The surface this nanobody covered on its target, a DUF2796 domain-containing protein, was built largely from β-strands. It offered acidic side chains interspersed with arginines, along with a small hydrophobic patch of alanine and valine.

Target sequence: MRYLKPVFPLLMTSALSAPVLAAGAHVHGRADLEIAVEAGRLEIRLAGPLDGFVGFEHRPRDDAQRAALAAALAALEAPGRLVEPVAEAGCRLTAADVAEPFHHDDHHDDHADPDGHAELEAEWRFTCASPDALSAITVRLGERFPRLERLEAVFVGPAGQGATTLPGGHGRVELR

Starting nanobody: EVQLVESGGGLVQAGGSLRLSCVASGILSRLFDYAWYRQPPGNERDWVATIRDKKTKYADSVKGRFTVSRDNAKNTLYLQMNSLEPEDTATYYCWDGLRKIWGQGTLVTVSS

Modelled complex:
Amino acid sequence: MRYLKPVFPLLMTSALSAPVLAAGAHVHGRADLEIAVEAGRLEIRLAGPLDGFVGFEHRPRDDAQRAALAAALAALEAPGRLVEPVAEAGCRLTAADVAEPFHHDDHHDDHADPDGHAELEAEWRFTCASPDALSAITVRLGERFPRLERLEAVFVGPAGQGATTLPGGHGRVELR
Amino acid sequence: EVQLVESGGGLVQAGGSLRLSCVASGILSRLFDYAWYRQPPGNERDWVATIRDKKTKYADSVKGRFTVSRDNAKNTLYLQMNSLEPEDTATYYCWDGLRKIWGQGTLVTVSS
């Protein structure tokens, strides 16, 4: 006779860890935002299909599309309040790197097939005077880029890690 | 504290295959690089392969023989190593570009 002791079915709610979509799926209106915090430094990376930023994801075909791409890149190079750490942390932007989706640069990008869907990538680095006060980041990317329907945010810092979904591409990411 | 734990190393004959695993105790990034490096005995650590989401890059010495991949549900990176050669003998390390941390390493020995 088998003896079973079902003692604490801790729970039904094992983390559903995987997102609904396959990792790296090219989903229009979705972008990823990843945040790393270490020792007074804050690094933020954004990536997603170009369509969410300019309304197309091929190489620009006319002057209007070229101007739309240039304006999107310029907005991300100087994000202002689009990505805003809480004021009490005293963060200042020290670098912004926005990758041009159609530039042929063989730096780190040789044998991977670059012919996939065009994606826009941006990286922001901040230095924060009061890192212990860095409790949250306000994201307003969906206000500038209304085609961004959803941001998937992930953070990692000295106190832990977490994930947040920002519907409409705007909201507050708690870092605690 | 997040850790990376490599496994799957061992002794294998030339021409053979091994699959290395790197299990993270935290969320695997989709926007930061994860990489495999290797350190041959008595030498410096050399880059082998990088993955960011589904985009991959390889050192010339391993192209066509090695494949890096990931399983996000398991927070695990893999390195599939085929057609192993004695010069592939090394301690293999996983690198997490989000957290800027290394794993402990796993030894691979390829005998002739």

Nothing was assayed, so all structures and binding effects were predictions. Numbering ran sequentially along each chain, without an antibody scheme. Every change was made in the binder, and each mutant was compared with its parent, the best design at that point.

L98M replaced a CDR3 leucine that rested on target A36 and V156. The mutant showed far poorer predicted binding. It could not be placed reliably, and flexible methionine may have filled this patch less well than branched leucine in the starting loop.

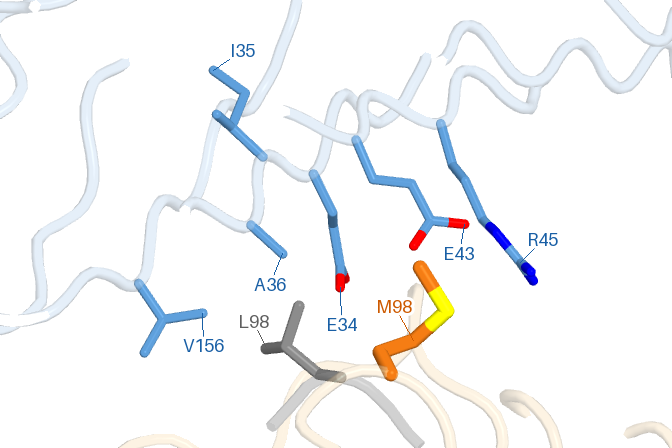
L98M is overlaid on the parent's pose near target A36 and V156, with the old side chain gray, the new one orange and target residues blue. Here and below, any dashes link polar atoms that lie close in one sampled model; only those that persist from model to model count as bonds in the text.

G26R+D53N+R99G altered all three loops. G26 had grazed target Q161, D53 had no steady partner, and R99 had lain against target V156 while hydrogen-bonding to Q161. After these changes, the binder was expected to lose affinity. Its pose was uncertain; removing the R99 side chain was one possible cause, but no change was isolated.

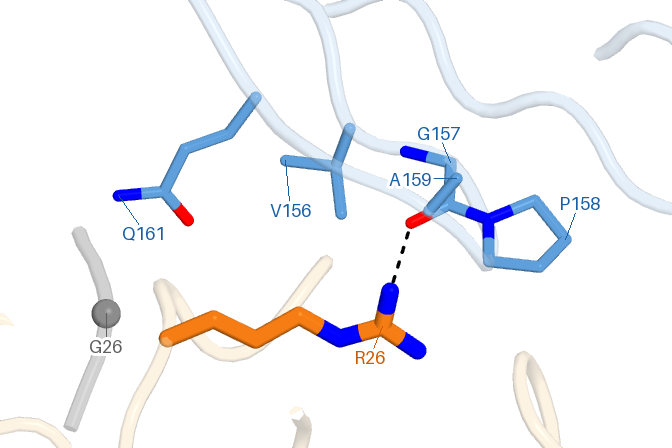
G26R is shown with target V156 and Q161.

L98K put a charge in place of the leucine touching target A36 and V156. In this model, it appeared to leave the binder much worse at binding. No dependable pose emerged, perhaps because a nonpolar patch cannot repay the cost of stripping water from lysine.

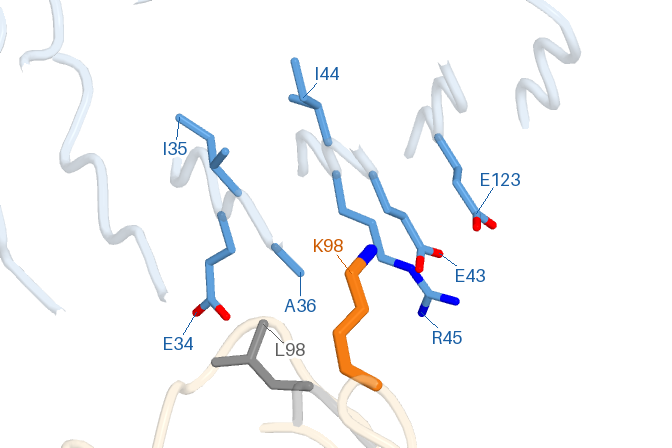
L98K is overlaid on the parent's pose near target E34, A36 and E43.

R99Y exchanged the CDR3 arginine contacting target V156 and Q161 for an aromatic residue. This mutant was predicted to bind less avidly than the parent. Its contacts were unresolved, though a rigid ring may have fitted less easily than a flexible chain.

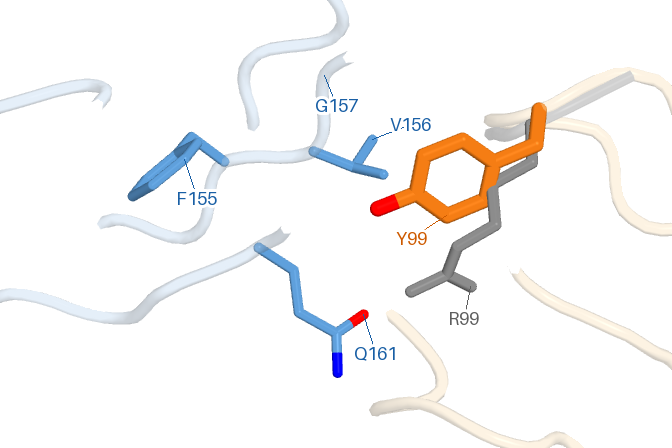
R99Y is overlaid on the parent's pose near target V156 and Q161.

F32W+Y34V+D53A enlarged a CDR1 ring lying on target E34, E43 and R45, and trimmed two residues without steady contacts. With these changes, the modelled association seemed to deteriorate sharply. No pose was trustworthy. Tryptophan might have crowded the interface, or the other changes might have undermined the loops.

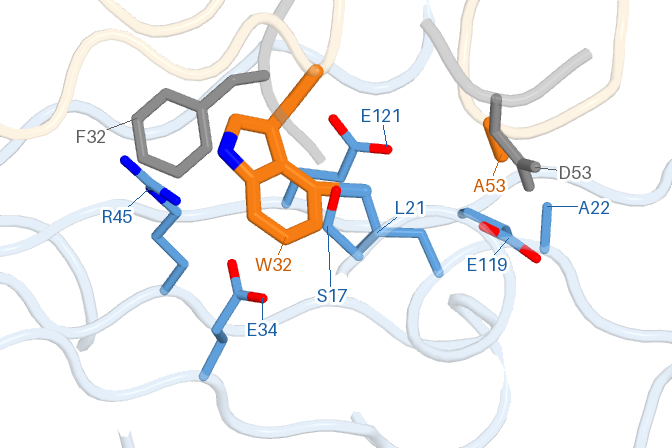
F32W and D53A are shown with target E34, R45 and E121.

R30K changed a CDR1 arginine that formed a salt bridge with target D32 and a backbone hydrogen bond to target E34, while sitting near the target's own R30. The mutant's computed affinity came out ahead, and it became the parent. The pose shifted but those contacts persisted, so they did not explain the gain.

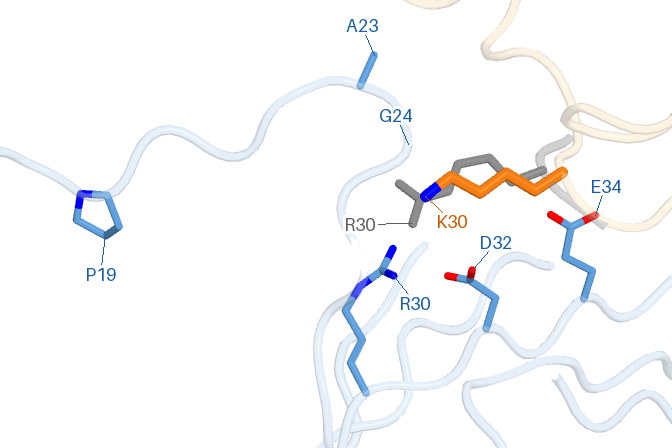
R30K is shown with target R30, D32 and E34.

K30H replaced the new lysine, which paired with target D32. The mutant showed poorer predicted binding. In a shifted pose, histidine kept the backbone bond to target E34, touched target A23 and G24, and hydrogen-bonded to the A23 backbone. The salt bridge was gone, suggesting that a mostly neutral ring could not replace a positive charge here.

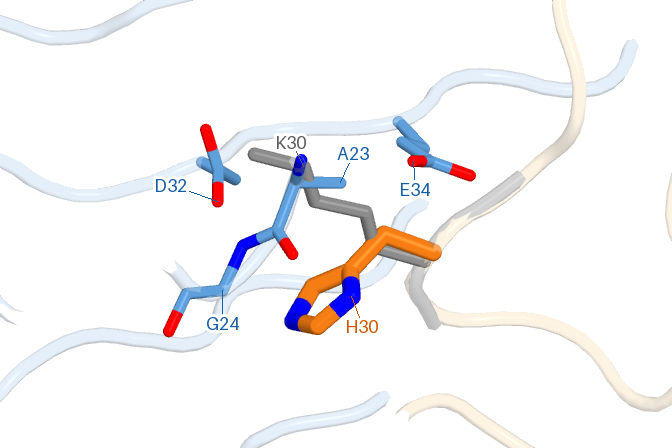
K30H is shown near target A23, G24 and D32, with the parent overlaid on the new pose.

L98M was tried on the parent carrying K30, where leucine still met target A36 and V156. After this change, a large loss in affinity was predicted. Again the binder could not be placed, so R30K had apparently not made methionine acceptable.

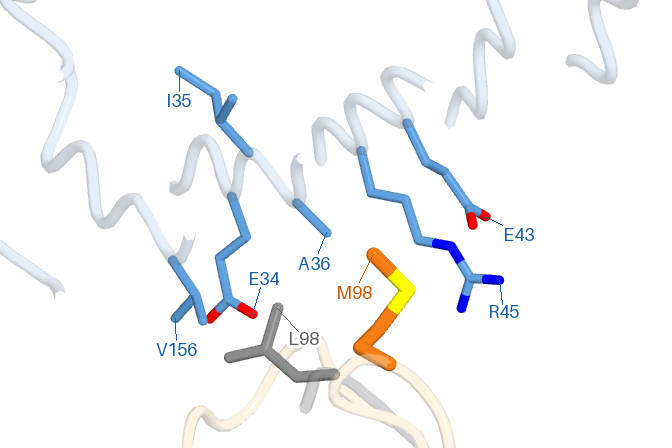
L98M is overlaid on the parent's pose near target E34, A36 and V156.

K55R+T56D+L98F changed CDR2 and CDR3. K55 had touched target H111 and paired with target E121, T56 had no lasting contact, and L98 lay on target A36 and V156. In this model, the binder appeared no better or worse, and the parent was retained. As the pose shifted, R55 kept the salt bridge but left H111, D56 stayed unengaged, and binder K100 reached target E38. F98 spread across target E34, I35, A36, V154 and V156, so the patch seemed able to accept a larger hydrophobic group in this combination.

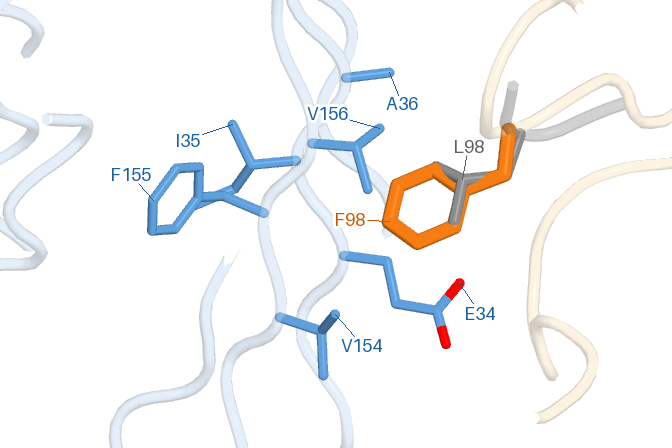
L98F is shown with target A36, V154 and V156.

L98M+R99M+K100R rewrote three adjacent CDR3 residues. L98 had touched target A36 and V156, R99 target V156 and Q161, and K100 had only brushed target E38 and E43. This mutant was expected to bind more avidly, and all three changes were carried forward. In a shifted pose, M98 kept leucine's partners and added a backbone hydrogen bond to target R41. M99 kept only V156, and R100 lay against R41 despite their like charges. Since L98M alone had twice fared badly, its neighbors probably let the loop settle differently, though neither could be credited individually.

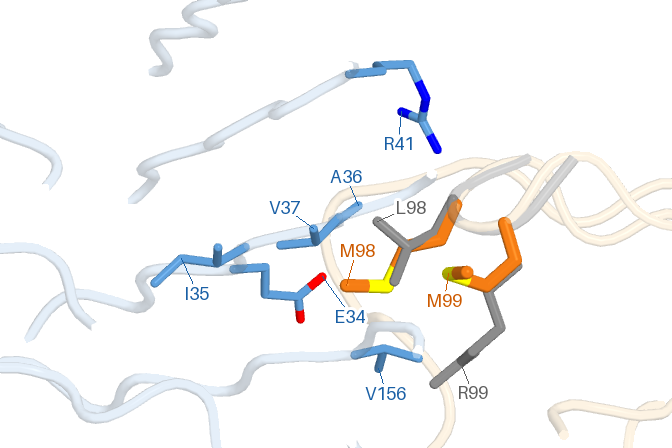
L98M and R99M are shown near target A36, R41 and V156, with the parent overlaid on the new pose.

D33E lengthened a CDR1 acid that had no steady target contact. With it, the predicted association seemed to deteriorate greatly. No reliable pose was found, and the contacts offered no explanation.

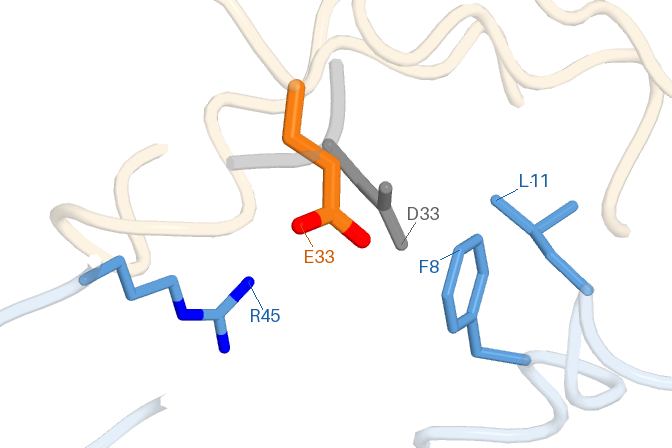
D33E is overlaid on the parent's pose near target F8, L11 and R45.

I27P+K30R+R100Y changed an isoleucine skimming target Q161, the lysine paired with target D32 and the arginine against target R41. The mutant's computed affinity came out far behind. Its placement was uncertain. Proline might have distorted CDR1, and the reversal at position 30 undid an earlier gain, but the effects could not be separated.

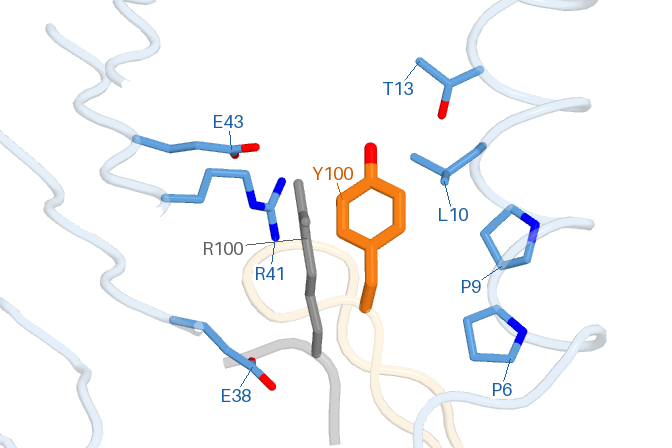
R100Y is shown with target E38, R41 and E43.

G26S gave a side chain to the CDR1 glycine that grazed target Q161. The mutant showed better predicted binding and became the parent. Serine rested on target V156 and the pose shifted, so that binder R100 gained a salt bridge with target E43 and binder K30 no longer sat close to target R30. The benefit plausibly came from both added packing and better charge pairing.

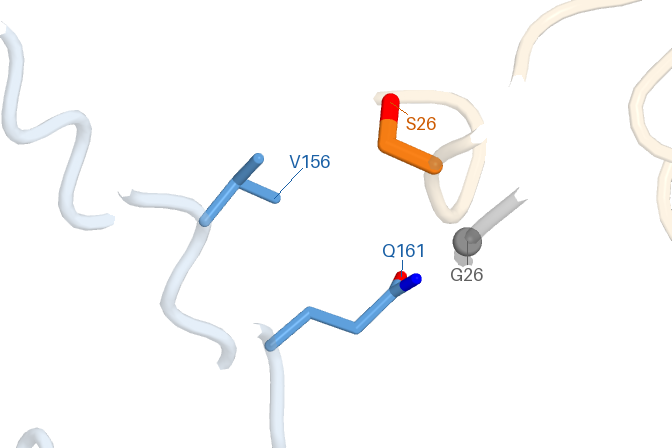
G26S is shown with target V156 and Q161.

D33E was tried on the parent carrying S26, where the aspartate still lacked a steady partner. After this change, predicted affinity was on a par with the parent, which was retained. E33 formed a salt bridge with target R45, and binder F32 reached target A36. These contacts brought no clear gain, but the contrast with the earlier D33E suggested that tolerance depended on the parent.

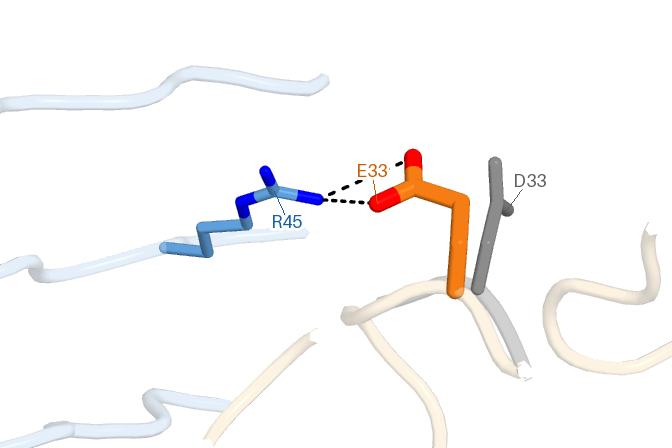
D33E is shown with target R45.

I27V shortened a CDR1 residue that now lay against target Q161 and made a backbone hydrogen bond to it. In this model, it appeared to leave the binder worse at binding. Both contacts survived, leaving the loss unexplained, although valine may have buried less surface.

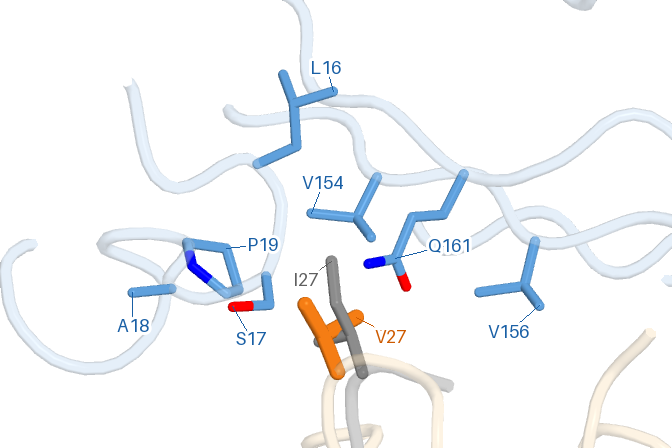
I27V is shown with target V154, V156 and Q161.

I27V+L31I+R52F combined that shortening beside target Q161 with two more changes. L31 had nestled among target D32, E34, R45, L46 and A47, with backbone hydrogen bonds to E34 and R45. In CDR2, R52 had paired with target E121, close to target R45. This mutant was predicted to bind far less avidly. It had no dependable pose; β-branching at position 31 and loss of the charge at 52 could each have added to the cost of I27V.

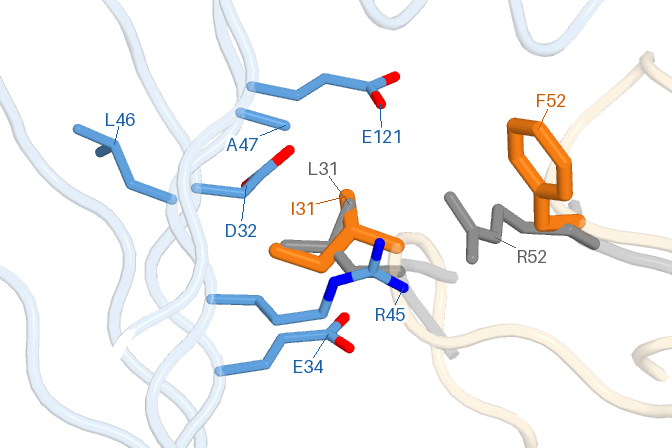
L31I and R52F are shown with target E34, R45 and E121.

L31H put a polar ring in place of that same leucine, seated between the target strands bearing E34 and R45. With it, the modelled association seemed to deteriorate severely. The pose changed, and histidine instead touched target L73 and A74 and hydrogen-bonded to target E77. This suggested that leucine had anchored CDR1 on the strands.

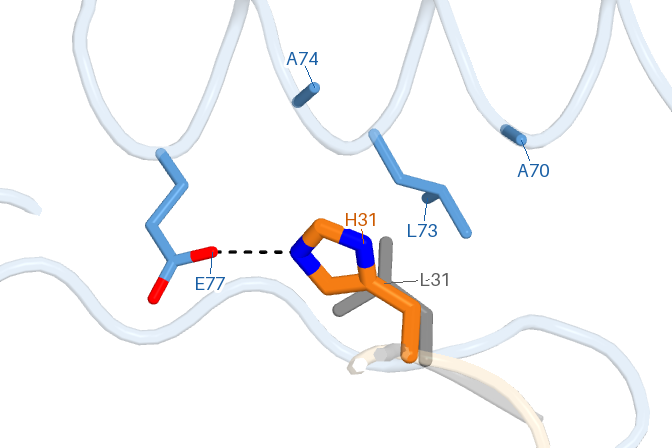
L31H is shown near target L73, A74 and E77, with the parent overlaid on the new pose.

S26G+K30P+R100F removed the serine on target V156, the lysine paired with target D32, and the arginine contacting target R41 and E43. The mutant's computed affinity came out far behind. No pose was reliable. Losing both salt-bridging side chains was a likely cause, though proline may also have strained CDR1.

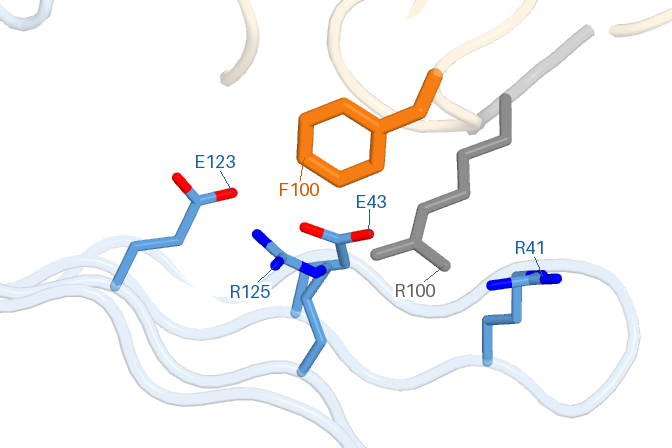
R100F is shown with target R41 and E43.

The best design overall carried G26S+R30K+L98M+R99M+K100R. It had a confidently modelled interface and was predicted to bind far better than the starting nanobody.

Final nanobody: EVQLVESGGGLVQAGGSLRLSCVASSILSKLFDYAWYRQPPGNERDWVATIRDKKTKYADSVKGRFTVSRDNAKNTLYLQMNSLEPEDTATYYCWDGMMRIWGQGTLVTVSS

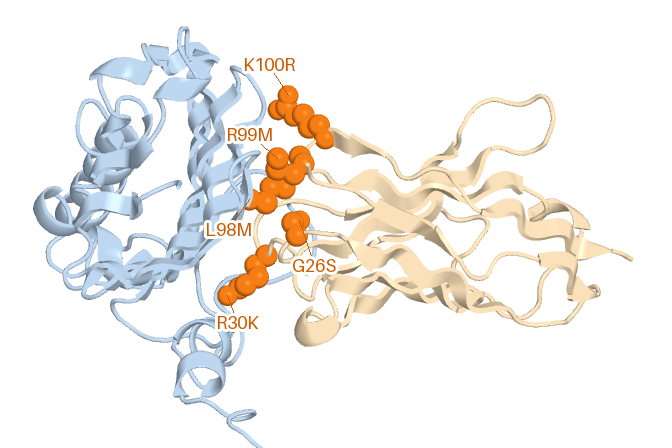
The final complex is shown with the target pale blue, the binder pale orange and side chains differing from the start as orange spheres.

The predictions favored a binder anchored through CDR1, with leucine at 31 on the strands, lysine at 30 facing target D32, a small serine at 26 on target V156 and isoleucine at 27 beside target Q161. Binder S29 hydrogen-bonded to target E34, F32 lay on target E43 and R45, and R52 paired with target E121, though none was tested alone. In CDR3, they favored hydrophobic side chains at 98 and 99 over the target's A36 and V156 patch, with arginine at 100 near target E43; the two methionines and the arginine were supported only as a set. They disfavored histidine at 30 or 31, lysine at 98, methionine at 98 on its own, valine at 27, tyrosine at 99, and combinations that put proline in CDR1 or removed salt bridges.